The target was a CARDB domain-containing protein from Methanobacterium.

Target sequence: MKATQTGPSTAKKGTSITINGSVTNHGSSAVADVKASGQDFIRNLGTLNPGQTQTFTYQVYIPTDKEVQADFGDNATVSNPLYIGGFAVTCTDSNGSIRTLNSNHLNINLS

Starting binder sequence: SYSILAFDIPGLSEKQRAFLDLARSILYKLEETDSPEERKRLFDIFVSAAEEFVKDKENKDFFKRLAKFLMKDLAPFGLADKEVFARLMN

Co-folded model of the target and the binder:
């Protein structure tokens, strides 16, 4: 099993960006109940047979400095580059065991 | 909503900085492991540190501001435990 994500290399504060997720079963057995999860999303991807890929998208809202300041004080700022954590994947292997893995993270340059 | 990894806060006390840095380190480590057992150990480390951190009222107030972001950051790993966070904020 392998999970990857891609997105824009640059973005503006106060906008939403689209992240593309991909999960591939490189194993020799089917995996069941494949689920991708992030901070604000869950995607049920079903069964992945050997060699099969499922894809999905999700949105990430990028806060402004004013929004972070409302939460944490007048000197708080949005980090640049912005770290986007990887999504998590769970599945059930052919033995009935629950397996977990993560996608790569992203860094977005903010303008 | 956004992650605790998405912002910088200058002017934190030494203990507040150390706690935030620990929380961030644990999130990075959670992303680097696919072991449910290791994820539980990392969460137990976080909870123990948070229990000590919130003994001081000023630090508890700071923790309460972080709590909603921390729960969202932990959710992908199945670690957004509402009972634990309620205890820490109480």
């Amino acid at each position: 099993m392998k999970a990857t994500q891609t997105g824009p290399s640059t973005a503006k504060k106060g906008t939403s960006i689209t992240i593309n997720g991909s999960v591939t079963n490189h194993g020799s057995s089917a995996v069941a109940d494949v689920k991708a999860s992030g901070q604000d999303f869950i995607r049920n991807l079903g069964t992945l047979n050997p060699g099969q890929t499922q894809t999905f998208t999700y949105q990430v809202y990028i806060p402004t400095d004013k929004e972070v300041q409302a939460d944490f004080g007048d000197n708080a700022t949005v980090s640049n580059p912005l770290y986007i954590g990887g999504f998590a994947v769970t599945c059930t292997d052919s033995n009935g065991s629950i397996r977990t893995l993560n996608s790569n993270h992203l860094n977005i340059n903010l303008s | 909503s956004y992650s605790i990894l998405a912002f910088d806060i200058p002017g934190l006390s030494e203990k507040q900085r150390a706690f935030l840095d620990l929380a961030r380190s644990i999130l990075y480590k959670l992303e680097e492991t696919d072991s449910p057992e290791e994820r539980k150990r990392l969460f137990d480390i976080f909870v123990s540190a948070a229990e000590e951190f919130v003994k001081d009222k000023e630090n508890k107030d700071f923790f309460k501001r972080l709590a909603k972001f921390l729960m969202k950051d932990l959710a992908p790993f199945g670690l957004a435990d509402k009972e634990v966070f309620a205890r820490l904020m109480n």

All structures and binding outcomes described here were computed by a prediction model, and none was measured.

The first candidate carried D8S, in the binder's N-terminal loop, and was predicted to be neutral. Serine kept the backbone hydrogen bond to target T77 but lost the aspartate's hydrogen bond to target S79, which therefore seemed dispensable. The starting design remained the parent sequence, the best so far and the basis for further substitutions.

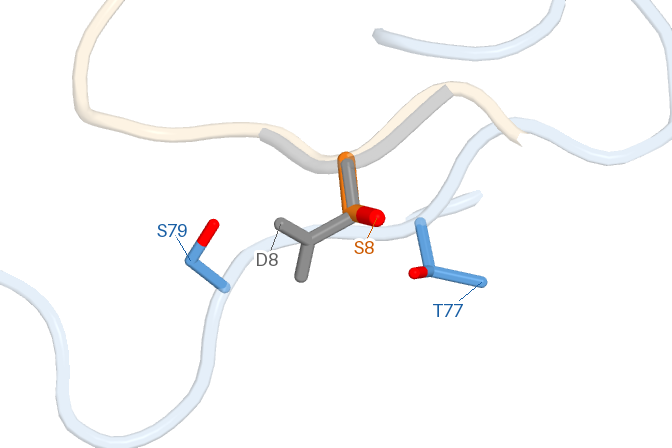
D8S beside target T77 and S79, with the old side chain in gray, the new one in orange and target residues in blue. Dashes in these pictures mark polar contacts in a single prediction; only those that persist from model to model count as bonds in the text.

A6M in the same loop, combined with L66Y and K68E in helix 3, was predicted to be severely damaging. In the parent sequence, A6 had paired with the backbone of target S79, L66 had rested against target F72, and K68 had formed a salt bridge with target D71. The candidate could not be placed reliably on the target. Charge repulsion or crowding by the larger residues may have contributed, but no single substitution could be blamed.

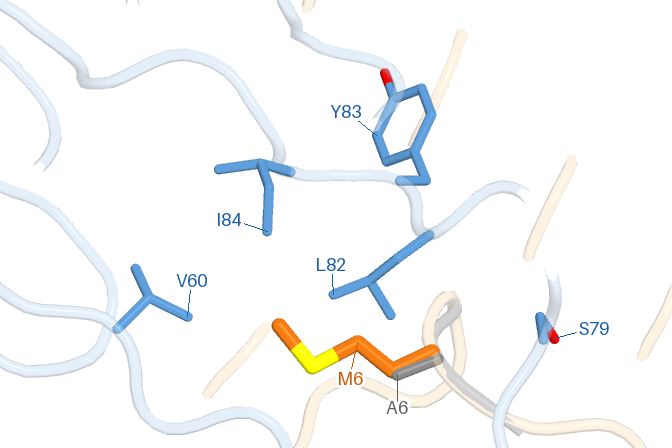
A6M near target S79, L82, Y83 and I84.

D8K was predicted to be beneficial and gave a new parent sequence. Like serine, lysine kept the backbone bond to target T77 and lost the bond to target S79. A positive charge might have suited a target with acidic residues at its binding site, but no new contact explained the gain.

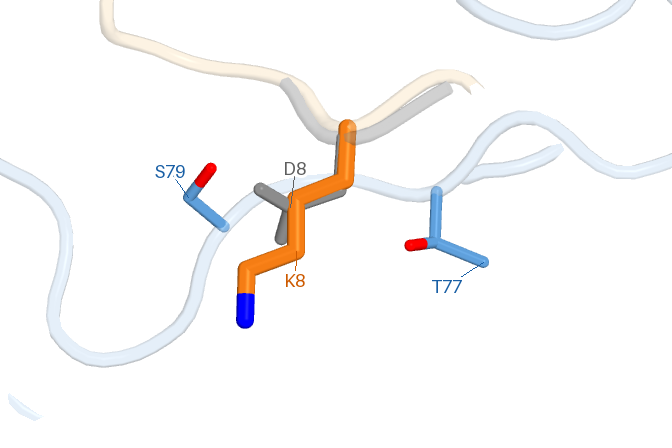
D8K with target T77 and S79.

With K72R in helix 3, the binder was predicted to bind worse. Arginine reproduced the lysine's contact with target Q39 and its salt bridge to target D40, but binder Y2 lost contact with target V68 and F72. The bulkier group may have disturbed the N-terminal loop despite conserving the charge. Lysine was kept.

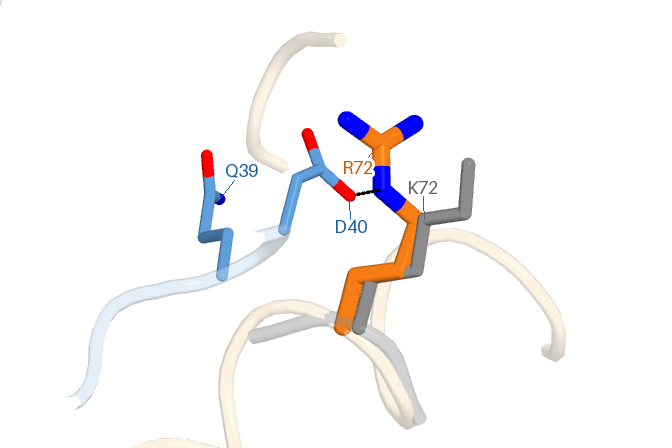
K72R with target Q39 and D40.

The combination of E31S in helix 1, D34Y in the following loop and F77T in helix 3 was predicted to be strongly deleterious. E31 had lain against target G85 and bonded through its backbone to target N102, whereas serine only grazed the surface. Y34 still touched target T100 but lost the backbone bond to it and the contact with L101. T77 gave up the phenylalanine's faint contact with target N102. Binder L30 and T33 also lost their backbone bonds to N102, suggesting that this whole edge had loosened.

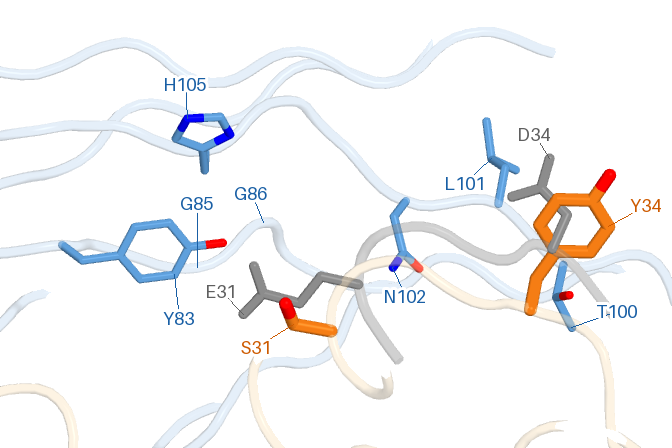
D34Y and E31S near target Y83, G85, G86, T100, L101 and N102.

F7T, in the N-terminal loop, was predicted to be tolerated, although it was not adopted. Threonine retained the contact with target V68 and the backbone bond to target S79, but no longer reached target F72. An aromatic ring was apparently unnecessary here.

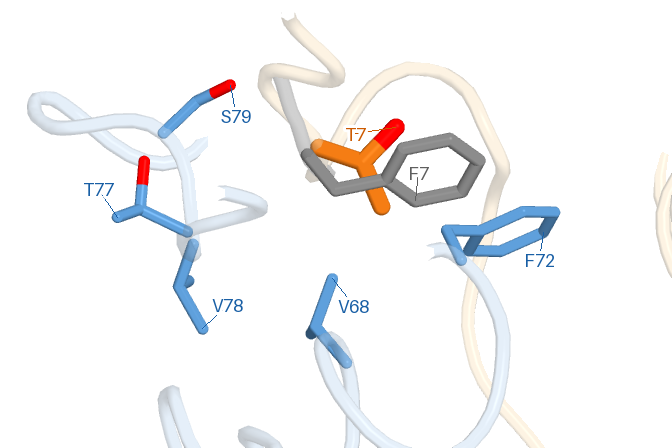
F7T near target V68, F72 and S79.

F7Y, together with T33S and D34Y in the loop after helix 1, was predicted to be harmful. Y7 added target P63 to its contacts with V68 and F72 but lost the backbone bond to S79. Binder Y2 meanwhile lost its hold on target V68, D71 and F72. S33 preserved the backbone bond to target N102, while Y34 touched target L101 but lost T100. Modest gains at binder A6 and P10 did not compensate. D34Y had now appeared in two poorer candidates, though never alone.

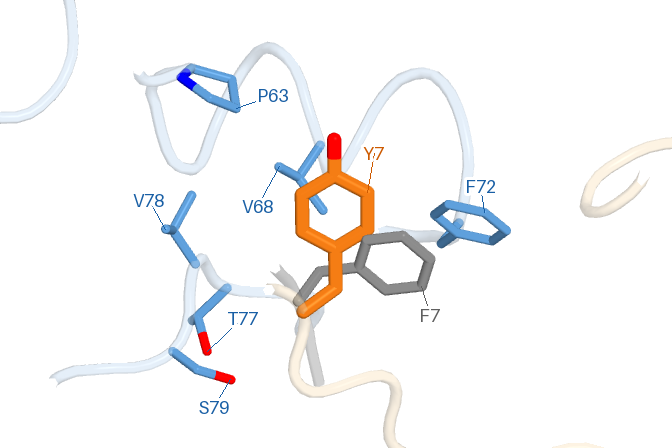
F7Y near target P63, V68, F72 and S79.

K8Q was predicted to be neutral, and lysine stayed. Glutamine kept the backbone bond to target T77 and restored a hydrogen bond to target S79, again suggesting that the latter mattered little.

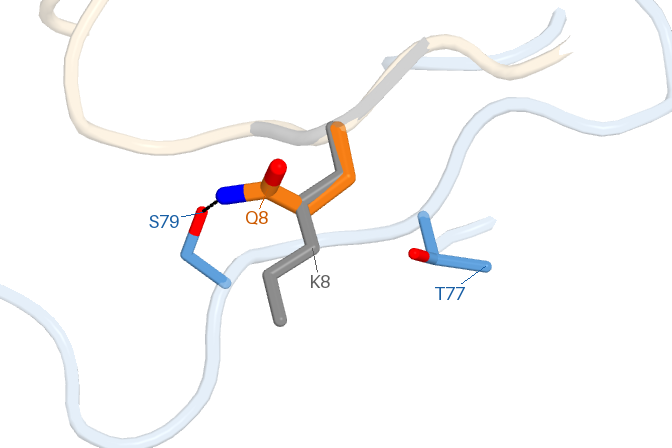
K8Q with target T77 and S79.

The helix 3 substitution A75E was predicted to be deleterious. Alanine had made no lasting contact with the target. Glutamate merely brushed target Q39, and binder D73 lost its hydrogen bond to that residue. An extra negative charge near binder D73 and target D40 may have been unfavorable.

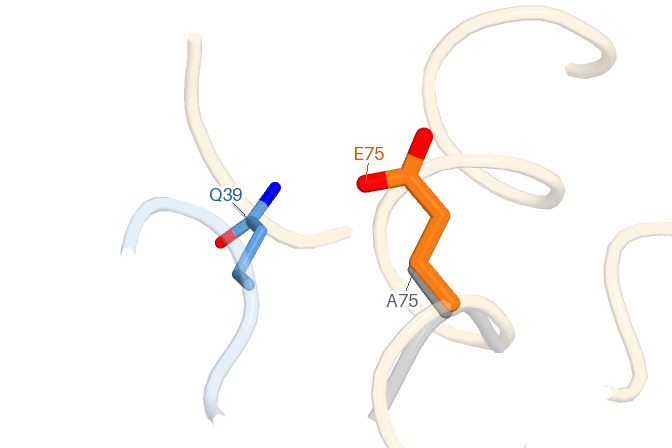
A75E beside target Q39.

P36L, in helix 2, was predicted to be advantageous and was carried forward. Proline had scarcely reached target T100, whereas leucine settled against both I98 and T100, probably covering nonpolar surface on that strand. Binder R39 gained a hydrogen bond and close contact with target T100, and binder F62 met target F72. Binder Y2 lost its contacts with target V68, D71 and F72, so such a loss could not by itself account for the earlier setbacks.

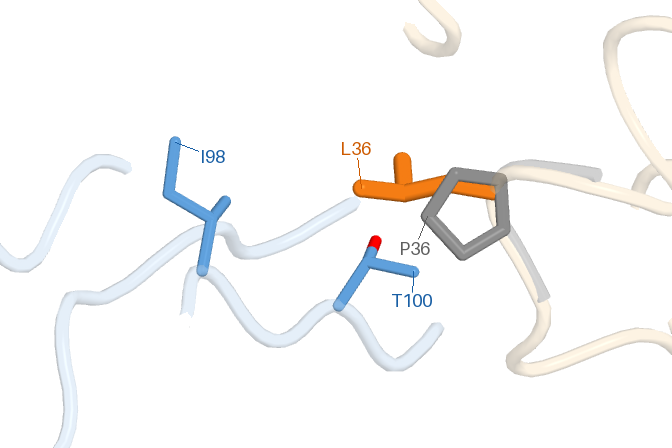
P36L with target I98 and T100.

A candidate joining A6Q and F7I in the N-terminal loop with I45E in helix 2 was predicted to bind better and became the parent sequence. Q6 kept the backbone pairing with target S79, lay against target L82 and hydrogen-bonded to the backbone of target Y83. I7 contacted target V68 and F72 as phenylalanine had, and neither residue at position 45 engaged the target. Binder Y2 regained its lost contacts, while binder F62 left target F72 and the salt bridge from binder K68 to target D71 disappeared. Glutamine's added contacts were a plausible source of the gain, but its effect was not isolated.

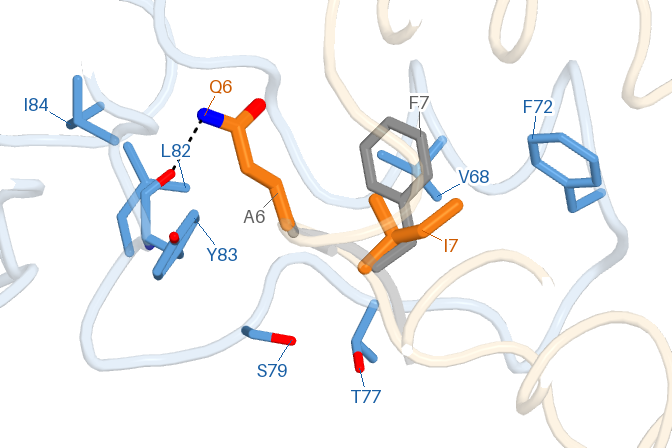
A6Q and F7I near target V68, F72, S79, L82 and Y83.

D73A, in helix 3, was predicted to be harmless but was not retained. Alanine gave up the hydrogen bond to target Q39. A new backbone bond from binder S1 to Q39 and a contact between binder P76 and target S37 may have offset the loss.

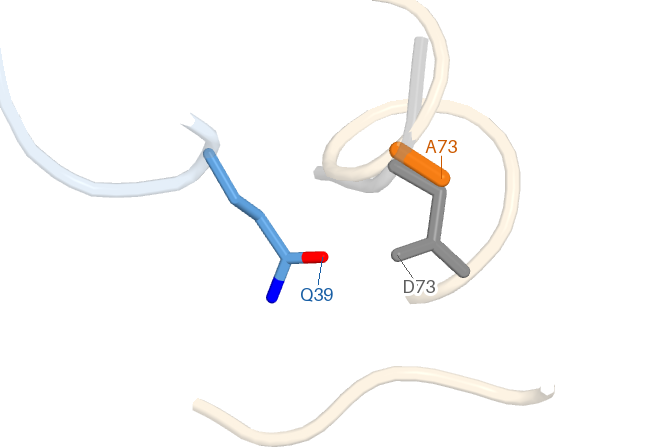
D73A beside target Q39.

Q6A, I7F and K8D restored the original N-terminal loop and were together predicted to be harmful. A6 lost the contacts with target L82 and Y83, and binder Y2 lost a backbone bond to target Q39. F7 still met target V68 and F72 and added a backbone bond to S79, while D8 kept its pairing with target T77. Because E45 remained, the result supported the value of the loop substitutions as a group.

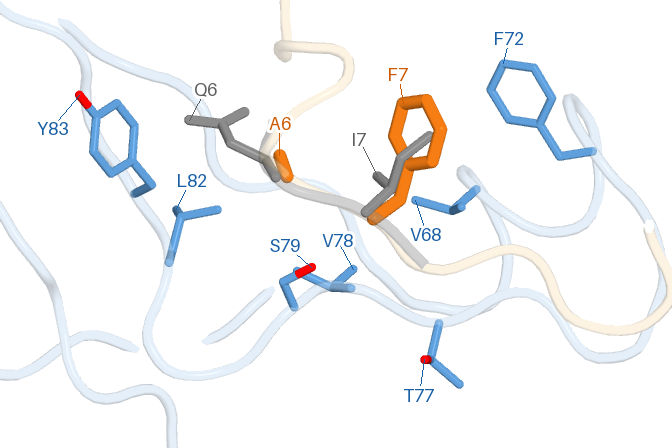
I7F and Q6A near target V68, F72, S79, L82 and Y83.

Three helix 3 substitutions, R65D, K72M and D73E, were jointly predicted to be neutral. D65 lost the arginine's hydrogen bonds to the backbone of target D71 and F72. M72 stayed against target Q39 without the salt bridge to D40, and E73 touched Q39 without a hydrogen bond. Binder P76 gained target S37, while binder L36 lost target I98. These polar links appeared replaceable, and the parent sequence stood.

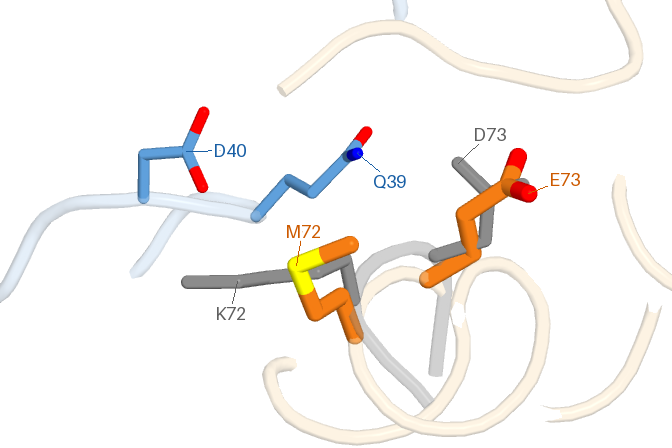
K72M and D73E with target Q39 and D40.

K72Q alone was predicted to be tolerated, with no gain. Glutamine maintained the contact with target Q39 but could not form the salt bridge to target D40. Considered alongside methionine and arginine, it suggested that fit mattered more than charge at this position.

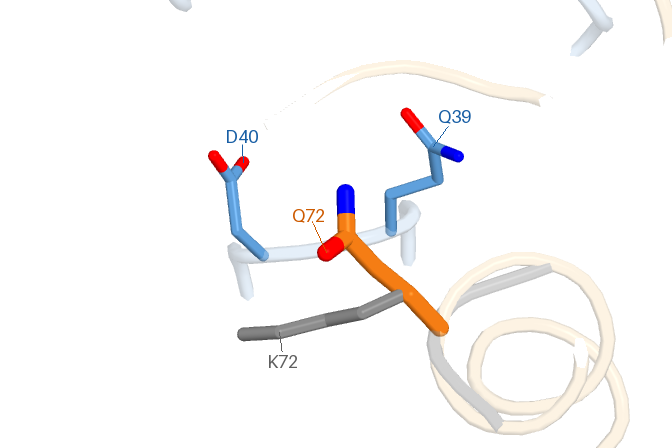
K72Q with target Q39 and D40.

Y28E and E32D in helix 1, with R39N in helix 2, were predicted to be harmless and were not adopted. E28 lost the tyrosine's contact with target Y83, and D32 remained as marginal to target N102 as the glutamate had been. The shorter N39 lost the hydrogen bond to target T100 and hardly reached it. The contacts did not explain why these losses were tolerated.

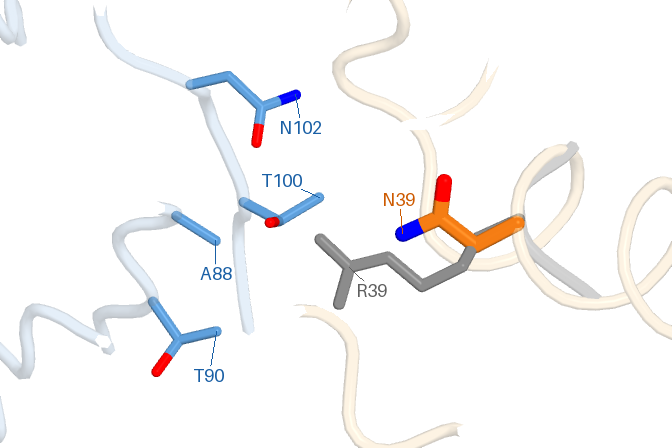
R39N near target A88, T90, T100 and N102.

Q6L was predicted to be damaging. Leucine preserved the backbone pairing with target S79 and lay against target L82 and Y83, but it could not supply glutamine's hydrogen bond to the Y83 backbone. Binder Y2 also lost its backbone bond to target Q39, and binder R65 its close contact with target F72. Alanine lacked the Y83 bond too, so this position seemed to reward a polar tip.

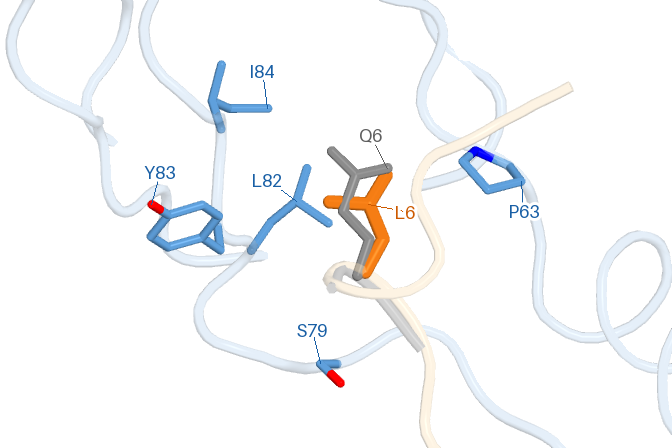
Q6L near target S79, L82, Y83 and I84.

K8S was predicted to be neutral, leaving the parent sequence unchanged. Serine preserved the backbone bond to target T77, as every residue tried here had. Since glutamine had also matched lysine, positive charge was an incomplete explanation for the benefit of D8K.

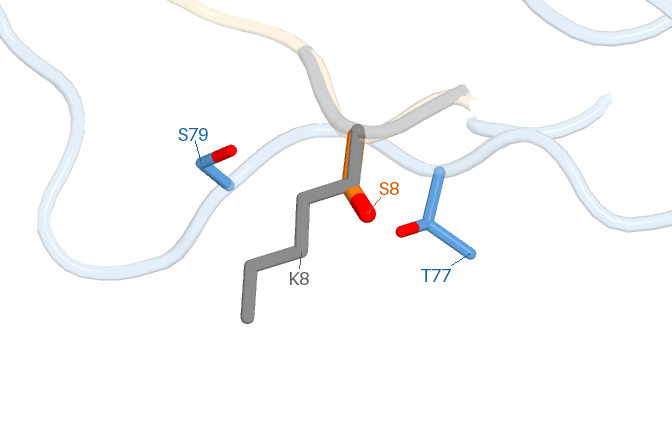
K8S with target T77 and S79.

The best design carried A6Q, F7I, D8K, P36L and I45E. It was predicted to bind far better than the starting design, with a confidently modelled interface.

Final binder sequence: SYSILQIKIPGLSEKQRAFLDLARSILYKLEETDSLEERKRLFDEFVSAAEEFVKDKENKDFFKRLAKFLMKDLAPFGLADKEVFARLMN

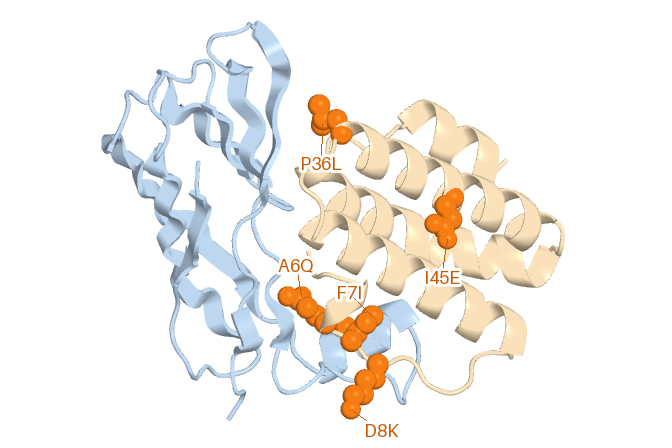
The final complex, with the target in pale blue, the binder in pale orange and the side chains that differ from the start as orange spheres.

For this target, the predictions favored an N-terminal loop that paired with the backbone of target T77 and S79. Glutamine suited binder position 6, where it reached the backbone of target Y83. Position 7 accepted isoleucine, phenylalanine or threonine against target V68, and position 8 accepted lysine, glutamine or serine, with lysine preferred to aspartate. Nonpolar and aromatic side chains at binder positions 2, 7, 9, 66 and 69 surrounded target F72, although most were not tested individually. At the other edge, the predictions favored leucine at binder position 36 against target I98 and T100, and intact backbone bonds from binder positions 30, 31 and 33 to target N102.

The polar side chains at binder positions 39, 65, 72 and 73 appeared less important. The predictions disfavored leucine at position 6, arginine at 72 and glutamate at 75. They also argued against the combination of A6M, L66Y and K68E, and against both combinations containing D34Y, without singling out a responsible substitution.